Interviewer: The target is a bacterial acyl-CoA thioester hydrolase: MSEYYHQVQYYETDRMQITHHSNYIRYMEEARTDFLDKIDWPFEKLEKSGITSPVASVNGKYLKPTTFPDKIRIETQVSEVGVAKLILKYQMFHNDELVFEGISEHGFLDANNRIINLKRKLPEFYKALQESQED

The starting binder is a 63-residue miniprotein: DPEDGLLASLPIRYRGRDYMAYVFPDGDDYEVVVFPGPGETEPPDMATSREVSEIARERYRAQ

This is the structural model for those sequences.
């Protein structure tokens, strides 16, 4: 499990001074980026190997509103590591109250936009993801 | 294994949207990864992804 903090910015709120729901999707991306950095597989390293990781599917559940300048703690967990997919679960907290839950699924593509088998093409990355799940 | 063990690439149209489902071996079963099809701009939710995945499994098993 990995922790990331995002402070809600004034421009992220709507006229009702509530964080616009679309920003939680962006917070999940920030948390995923931070998670990959922490396991020493940042997106830059994947891209140098010719690999990109698009979103295959995503869900969000909006539990409580947030506003500027709320500090959101985001917990990211590896939910599933498949041979060709990664599923991440996100829980977001403000003052230890759960405000959002999300799930995202990612595939992996080579430089020709062909889907790859992580276990075969990037075994060290695959292993790092599995070890993160087991912790 | 051709293309790193990829068994099939299946175009699937579901509830008016196009998807690409990729089928990989996973023990005695299959792992399916579902992406939005060409021209689709948004990813599906997980429930839709699972429905499309089941359609892909059924079609692959029927071959």
């Amino acid at each position: 499990m990995s922790e990331y903090y995002h402070q809600v910015q004034y421009y992220e709120t709507d006229r009702m001074q509530i964080t616009h729901h679309s920003n939680y999707i962006r917070y999940m991306e920030e948390a995923r980026t931070d998670f990959l950095d922490k396991i020493d597989w940042p997106f830059e390293k994947l891209e140098k190997s010719g690999i990109t990781s698009p979103v295959a599917s995503v869900n969000g559940k909006y539990l409580k509103p947030t506003t500027f300048p709320d500090k959101i703690r985001i917990e990211t967990q590896v939910s599933e590591v498949g041979v060709a997919k990664l599923i991440l679960k996100y829980q977001m907290f403000h003052n230890d109250e759960l405000v959002f839950e999300g799930i995202s699924e990612h595939g992996f593509l080579d430089a020709n936009n062909r889907i790859i088998n992580l276990k075969r093409k990037l075994p060290e990355f695959y292993k790092a993801l599995q070890e993160s799940q087991e912790d | 294994d051709p293309e790193d063990g990829l068994l099939a690439s299946l175009p699937i149209r579901y509830r008016g949207r196009d998807y690409m489902a990729y089928v990989f071996p996973d023990g005695d079963d299959y792992e399916v990864v579902v992406f939005p099809g060409p021209g689709e701009t948004e990813p599906p939710d997980m429930a839709t992804s699972r429905e499309v995945s089941e359609i892909a499994r059924e079609r692959y098993r029927a071959q």

Where do they meet?

Designer: The binder's Phe24, Glu31 and Val33, all on strands, lie against the target around Val83, Ala84 and Lys85. Its Phe35 covers target Pro54 to Ala56, and its Pro43 to Met46 stretch runs alongside target Val55 to Asn59. All structures and binding effects here are computed estimates, untested by experiment.

Interviewer: Would the first trial, Asp1→Ser, be expected to raise or lower binding?

Designer: Neither, most likely. Neither residue makes steady contact with the target from this terminal loop. The starting design remains the reference, our best so far.

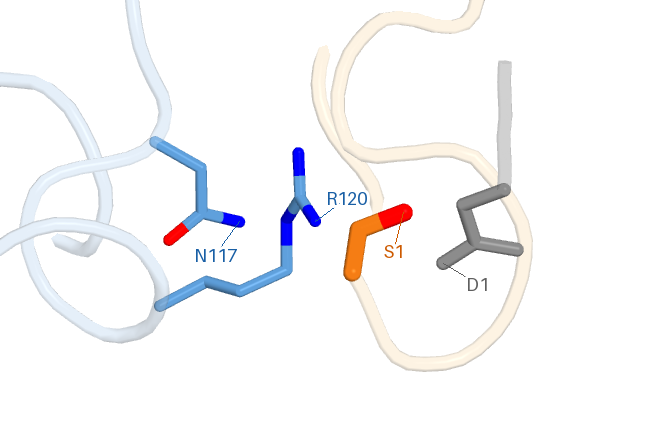
Asp1→Ser near target Asn117 and Arg120, with the old binder overlaid on the new pose, the old side chain gray, the new one orange and target residues blue. Throughout, dashed lines are the polar contacts of just the one model drawn; only those that persist from model to model count as bonds in the text.

Interviewer: What would you expect from Glu31→Gln?

Designer: Expect weaker binding, probably. Glutamine keeps the hydrogen bonds to the backbone of target Val83, Ala84 and Lys85, and even removes a like-charge pairing with target Glu80. The contacts don't explain the loss, though a charged carboxylate may be the better partner for backbone NH groups.

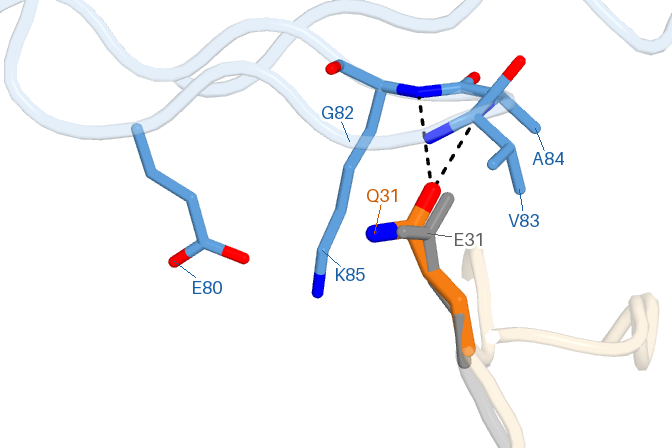
Glu31→Gln beside target Glu80 and Gly82 to Lys85.

Interviewer: Does predicted binding survive Glu31→Arg intact?

Designer: No, it is predicted to weaken sharply, and the binder finds no reliable placement. Arginine is longer, positive and a hydrogen-bond donor, so it plausibly cannot take over glutamate's hold on that loop.

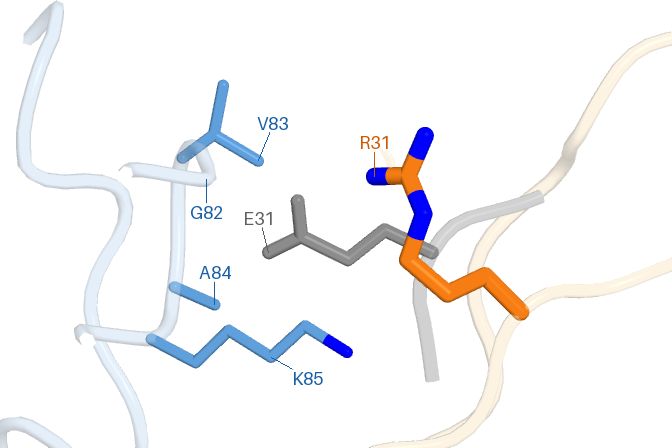
Glu31→Arg with target Gly82 to Lys85.

Interviewer: Would Asp1→Ser + Leu10→Tyr be expected to raise or lower binding?

Designer: Raise it, most likely, and this becomes the reference. Neither position touches the target steadily before or after, although the binder's Glu3 gains a backbone hydrogen bond to target Arg120. Since Ser1 alone changes little, Tyr10 on the first strand may act indirectly, but it is never tried by itself.

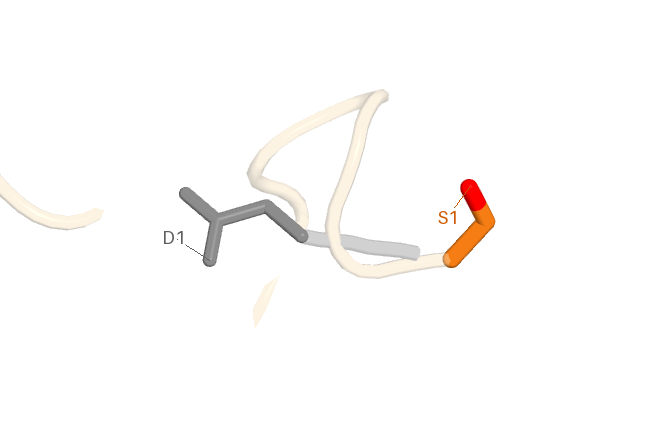
Asp1→Ser, with the old binder overlaid on the new pose and no target residue near enough to draw.

Interviewer: What should we expect with Phe35→Tyr + Pro36→Ser?

Designer: Expect much weaker binding, with no dependable model of the complex. On the third strand, Phe35 sits against a largely nonpolar patch including target Pro54, Ala56 and Ile115, while Pro36 only grazes Val55 and Ala56. This trial cannot separate the added hydroxyl at 35 from the loss of proline.

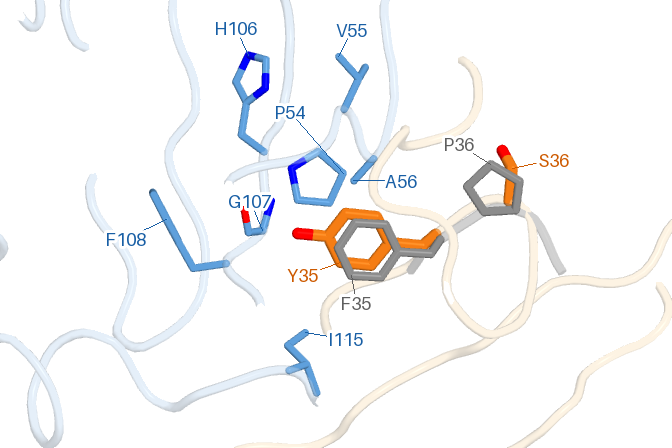
Phe35→Tyr + Pro36→Ser overlaid on the earlier pose, with target Pro54 to Ala56, His106 to Phe108 and Ile115.

Interviewer: Does modeled binding hold up under Phe24→Gln?

Designer: No, it weakens in the prediction. From the second strand, phenylalanine reaches target Val83, Ala84 and Ile115 to Asn117, whereas glutamine retains only Ala84. The binder's Glu31 also loses its hydrogen bond to Lys85. Despite some new contacts nearby, a polar amide seems a poor cover for this greasy surface.

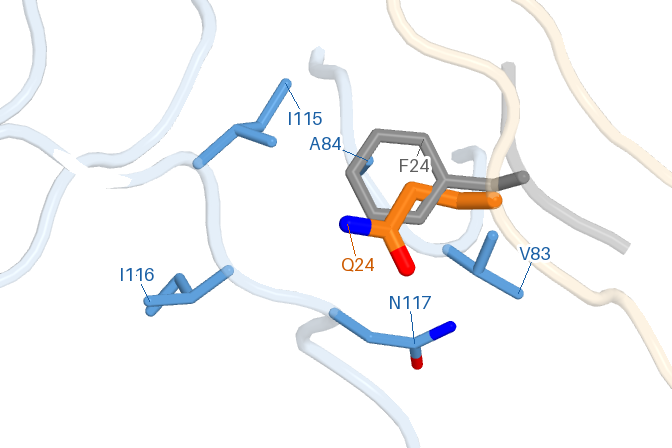
Phe24→Gln with target Val83, Ala84 and Ile115 to Asn117.

Interviewer: Which way would Asp45→Tyr move predicted binding?

Designer: Far down, most likely, and the binding arrangement becomes uncertain. Asp45 only brushes target Ser57 to Asn59, so its contacts explain little. A bulky ring might crowd the site, or aspartate might help shape the binder's loop just before the helix.

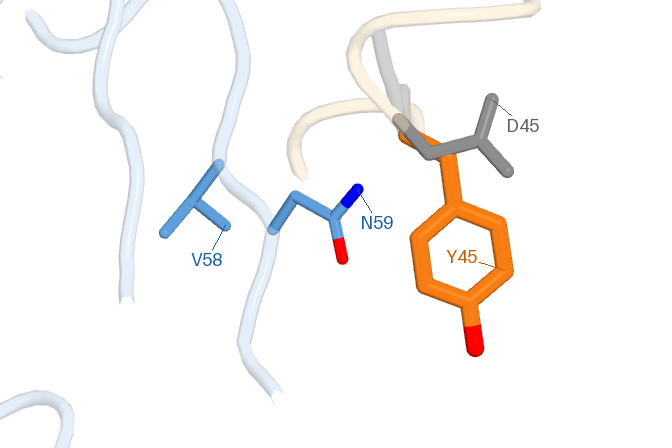
Asp45→Tyr near target Val58 and Asn59.

Interviewer: What is your expectation for Pro44→Leu?

Designer: Much weaker binding is predicted. Leucine preserves the contact with target Ser57 and the backbone hydrogen bond with Val58, and adds one with Ala56, while the binder's Phe35 loses Val55. That hardly accounts for such a drop. Proline's rigidity may hold this loop ready to pair with the target strand.

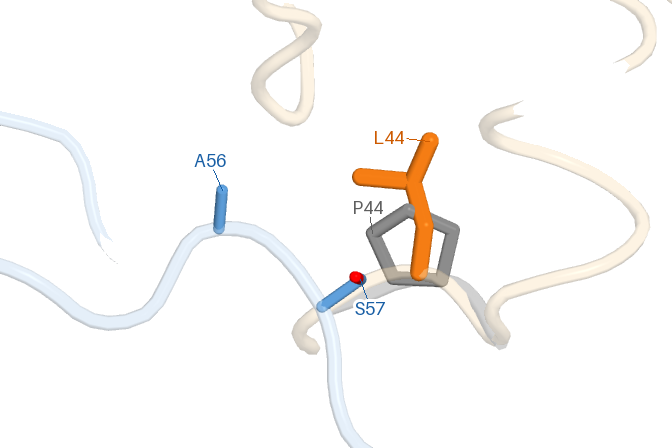
Pro44→Leu beside target Ala56 and Ser57.

Interviewer: Is binding expected to come through Val33→Ile intact?

Designer: Yes, essentially unchanged in the model. This third-strand position trades target Ala84 and Ile115 for Ala56 and keeps Lys85. Both side chains are branched and nonpolar, and the extra carbon brings no apparent advantage, so valine stays.

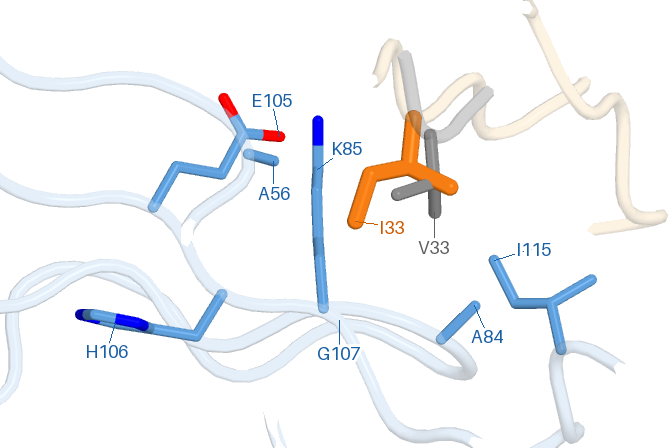
Val33→Ile among target Ala56, Ala84, Lys85, Glu105 to Gly107 and Ile115.

Interviewer: Is Pro44→Ser predicted to raise or lower binding?

Designer: Lower it, most likely, though less than leucine does. Serine makes the same backbone bonds with target Ala56 and Val58 as leucine, but no longer rests against Ser57. With both a small polar and a large nonpolar replacement falling short, proline's constrained backbone looks like the useful feature.

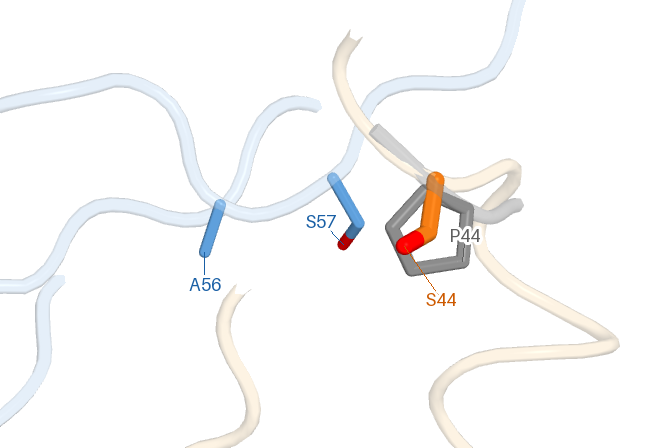
Pro44→Ser beside target Ala56 and Ser57.

Interviewer: What would you expect if Phe24→Leu were applied?

Designer: Expect stronger binding, probably, making this the new reference. Leucine keeps target Ala84, Ile115 and Asn117 while giving up Val83 and Ile116. The binder's Pro25 gains a backbone hydrogen bond to Asn117, and its Asp26 meets Val83. Those gains also appear with glutamine, so leucine's advantage may lie in being smaller than the ring yet still nonpolar.

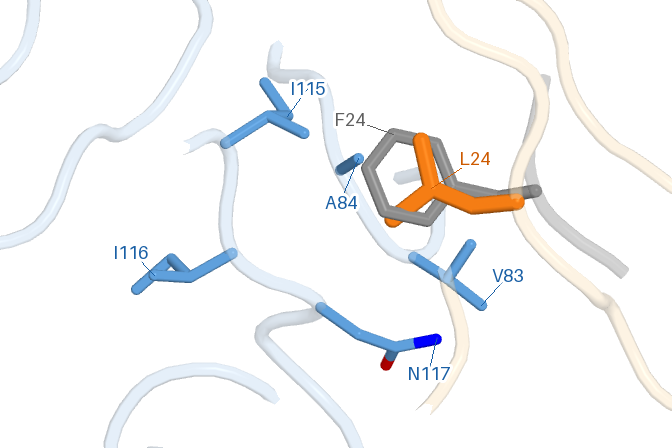
Phe24→Leu with target Val83, Ala84 and Ile115 to Asn117.

Interviewer: Does modeled binding survive Asp26→Ile + Glu31→Ser?

Designer: It is predicted to weaken greatly. Isoleucine touches target Val83 as aspartate does, but Ser31 loses all steady contact with the loop, and the binder's Leu24 loses Asn117. Serine is probably too short to reach, although neither swap is tried alone.

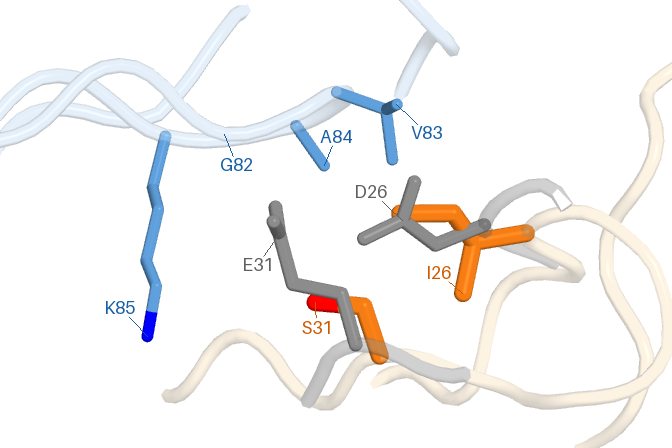
Asp26→Ile + Glu31→Ser with target Gly82 to Lys85.

Interviewer: Would Tyr30→Leu push predicted binding up or down?

Designer: Neither, most likely. This third-strand position has no lasting target contact with either side chain. The hydrogen bond from binder Pro25 to target Asn117 disappears at little apparent cost, and the reference stands.

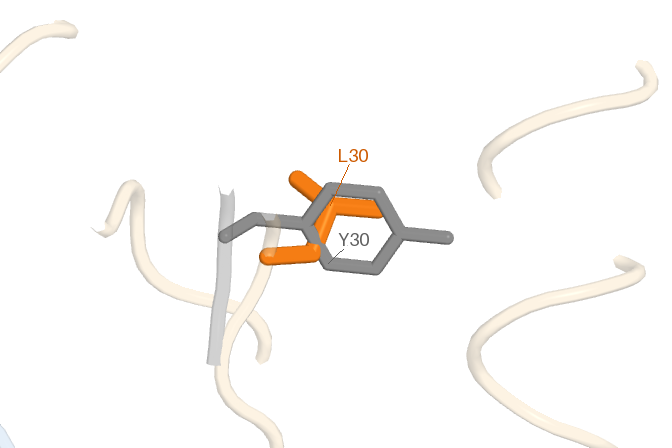
Tyr30→Leu, with no target residue near enough to draw.

Interviewer: What would you expect from Phe35→Tyr alone?

Designer: Expect much weaker binding, probably. Tyrosine retains target Pro54, Gly107, Leu109 and Ile115, loses Ala56, and forms a hydrogen bond to the backbone of Phe108. That bond may not repay the cost of fitting a longer, more polar side chain into a tight nonpolar space. This swap could be enough to explain the earlier pair's result.

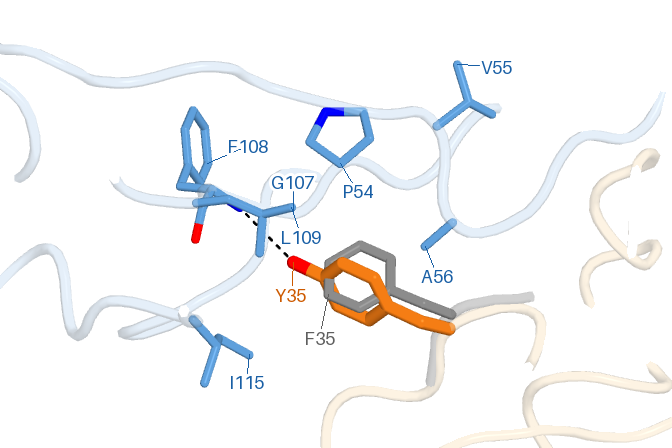
Phe35→Tyr among target Pro54 to Ala56, Gly107 to Leu109 and Ile115.

Interviewer: Is computed binding intact after Glu31→Asn + Pro43→Lys?

Designer: No, it is predicted to be far weaker. Asn31 still hydrogen-bonds to the backbone of target Val83 and Ala84 but no longer touches Lys85. In the binder's loop, Lys43 keeps Val55 and Val58 but loses Ser57. Removing either the charge or the proline could be responsible.

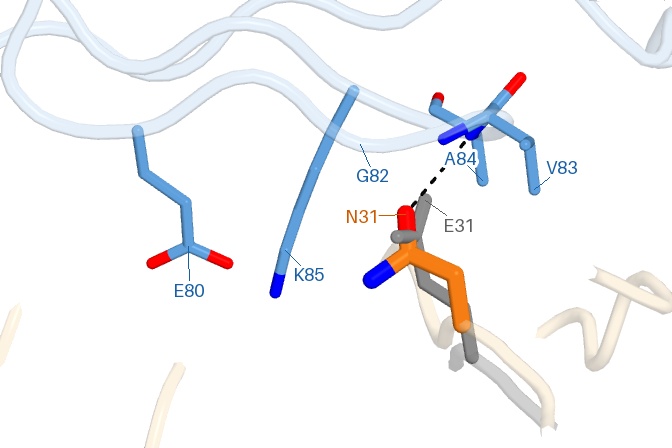
Glu31→Asn beside target Glu80 and Gly82 to Lys85.

Interviewer: Would Phe35→Leu be expected to raise or lower binding?

Designer: Raise it, most likely, and it becomes the reference. Leucine stays against target Pro54, Ala56 and Leu109 while letting go of Gly107 and Ile115. Taken with tyrosine's result, this suggests a patch where a compact nonpolar side chain fits more comfortably, even though it touches less.

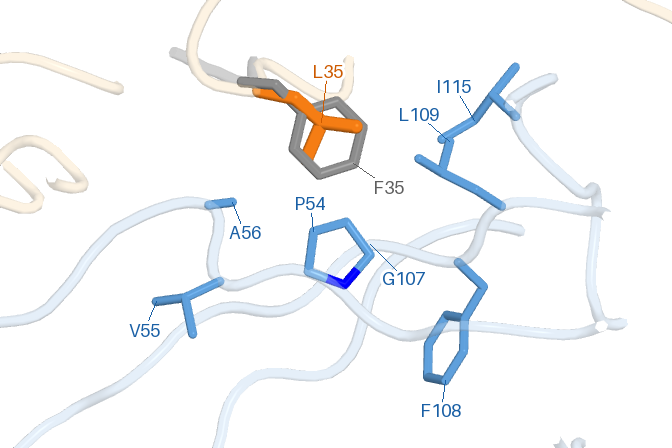
Phe35→Leu among target Pro54 to Ala56, Gly107 to Leu109 and Ile115.

Interviewer: What would you expect with Tyr22→Phe?

Designer: Expect roughly unchanged binding. Either ring leans on target Ile115 from the second strand, so the hydroxyl seems to matter little. Tyrosine stays.

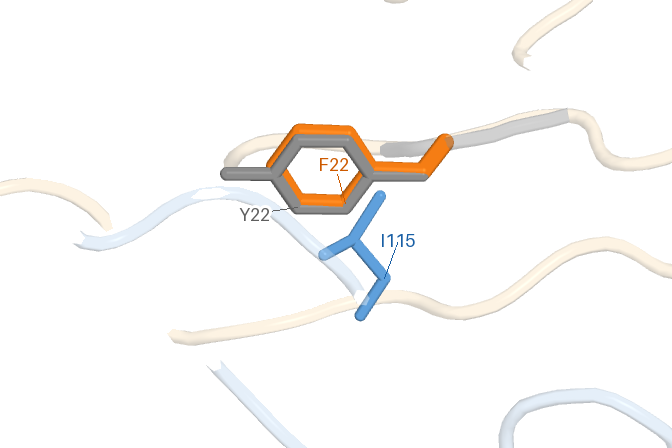
Tyr22→Phe beside target Ile115.

Interviewer: Which design comes out best overall?

Designer: The one carrying Asp1→Ser + Leu10→Tyr + Phe24→Leu + Phe35→Leu, predicted to bind far better than the start, with a confidently modeled interface: SPEDGLLASYPIRYRGRDYMAYVLPDGDDYEVVVLPGPGETEPPDMATSREVSEIARERYRAQ

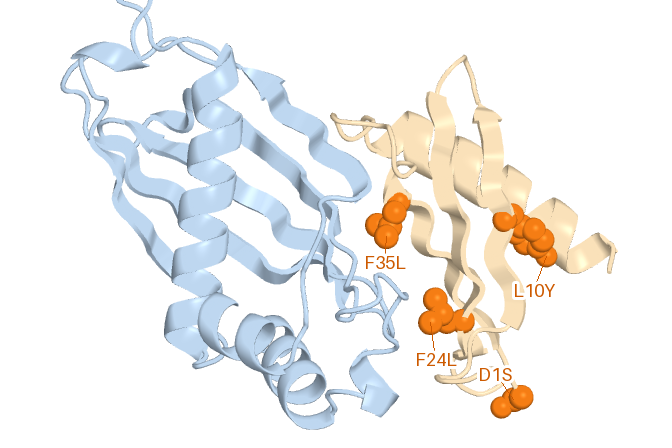
The final complex, with the target pale blue, the binder pale orange and side chains that differ from the start as orange spheres.

Interviewer: So what does this target want from a binder?

Designer: The predictions favor moderately sized nonpolar side chains on the binder's strands: Leu24 against target Ala84 and Ile115, and Leu35 against Pro54, Ala56 and Leu109. Valine or isoleucine serves at 33, and tyrosine or phenylalanine at 22. They also favor Glu31 for bonding to the target backbone from Val83 to Lys85, and Pro44 where the binder's loop pairs with Val58. Pro43 is worth keeping too, though the evidence comes only from a paired swap.

They disfavor glutamine at 24, tyrosine at 35 or 45, and giving up Glu31 or Pro44. In these models, an extra hydrogen bond or a broader footprint is no substitute for a side chain that suits its spot.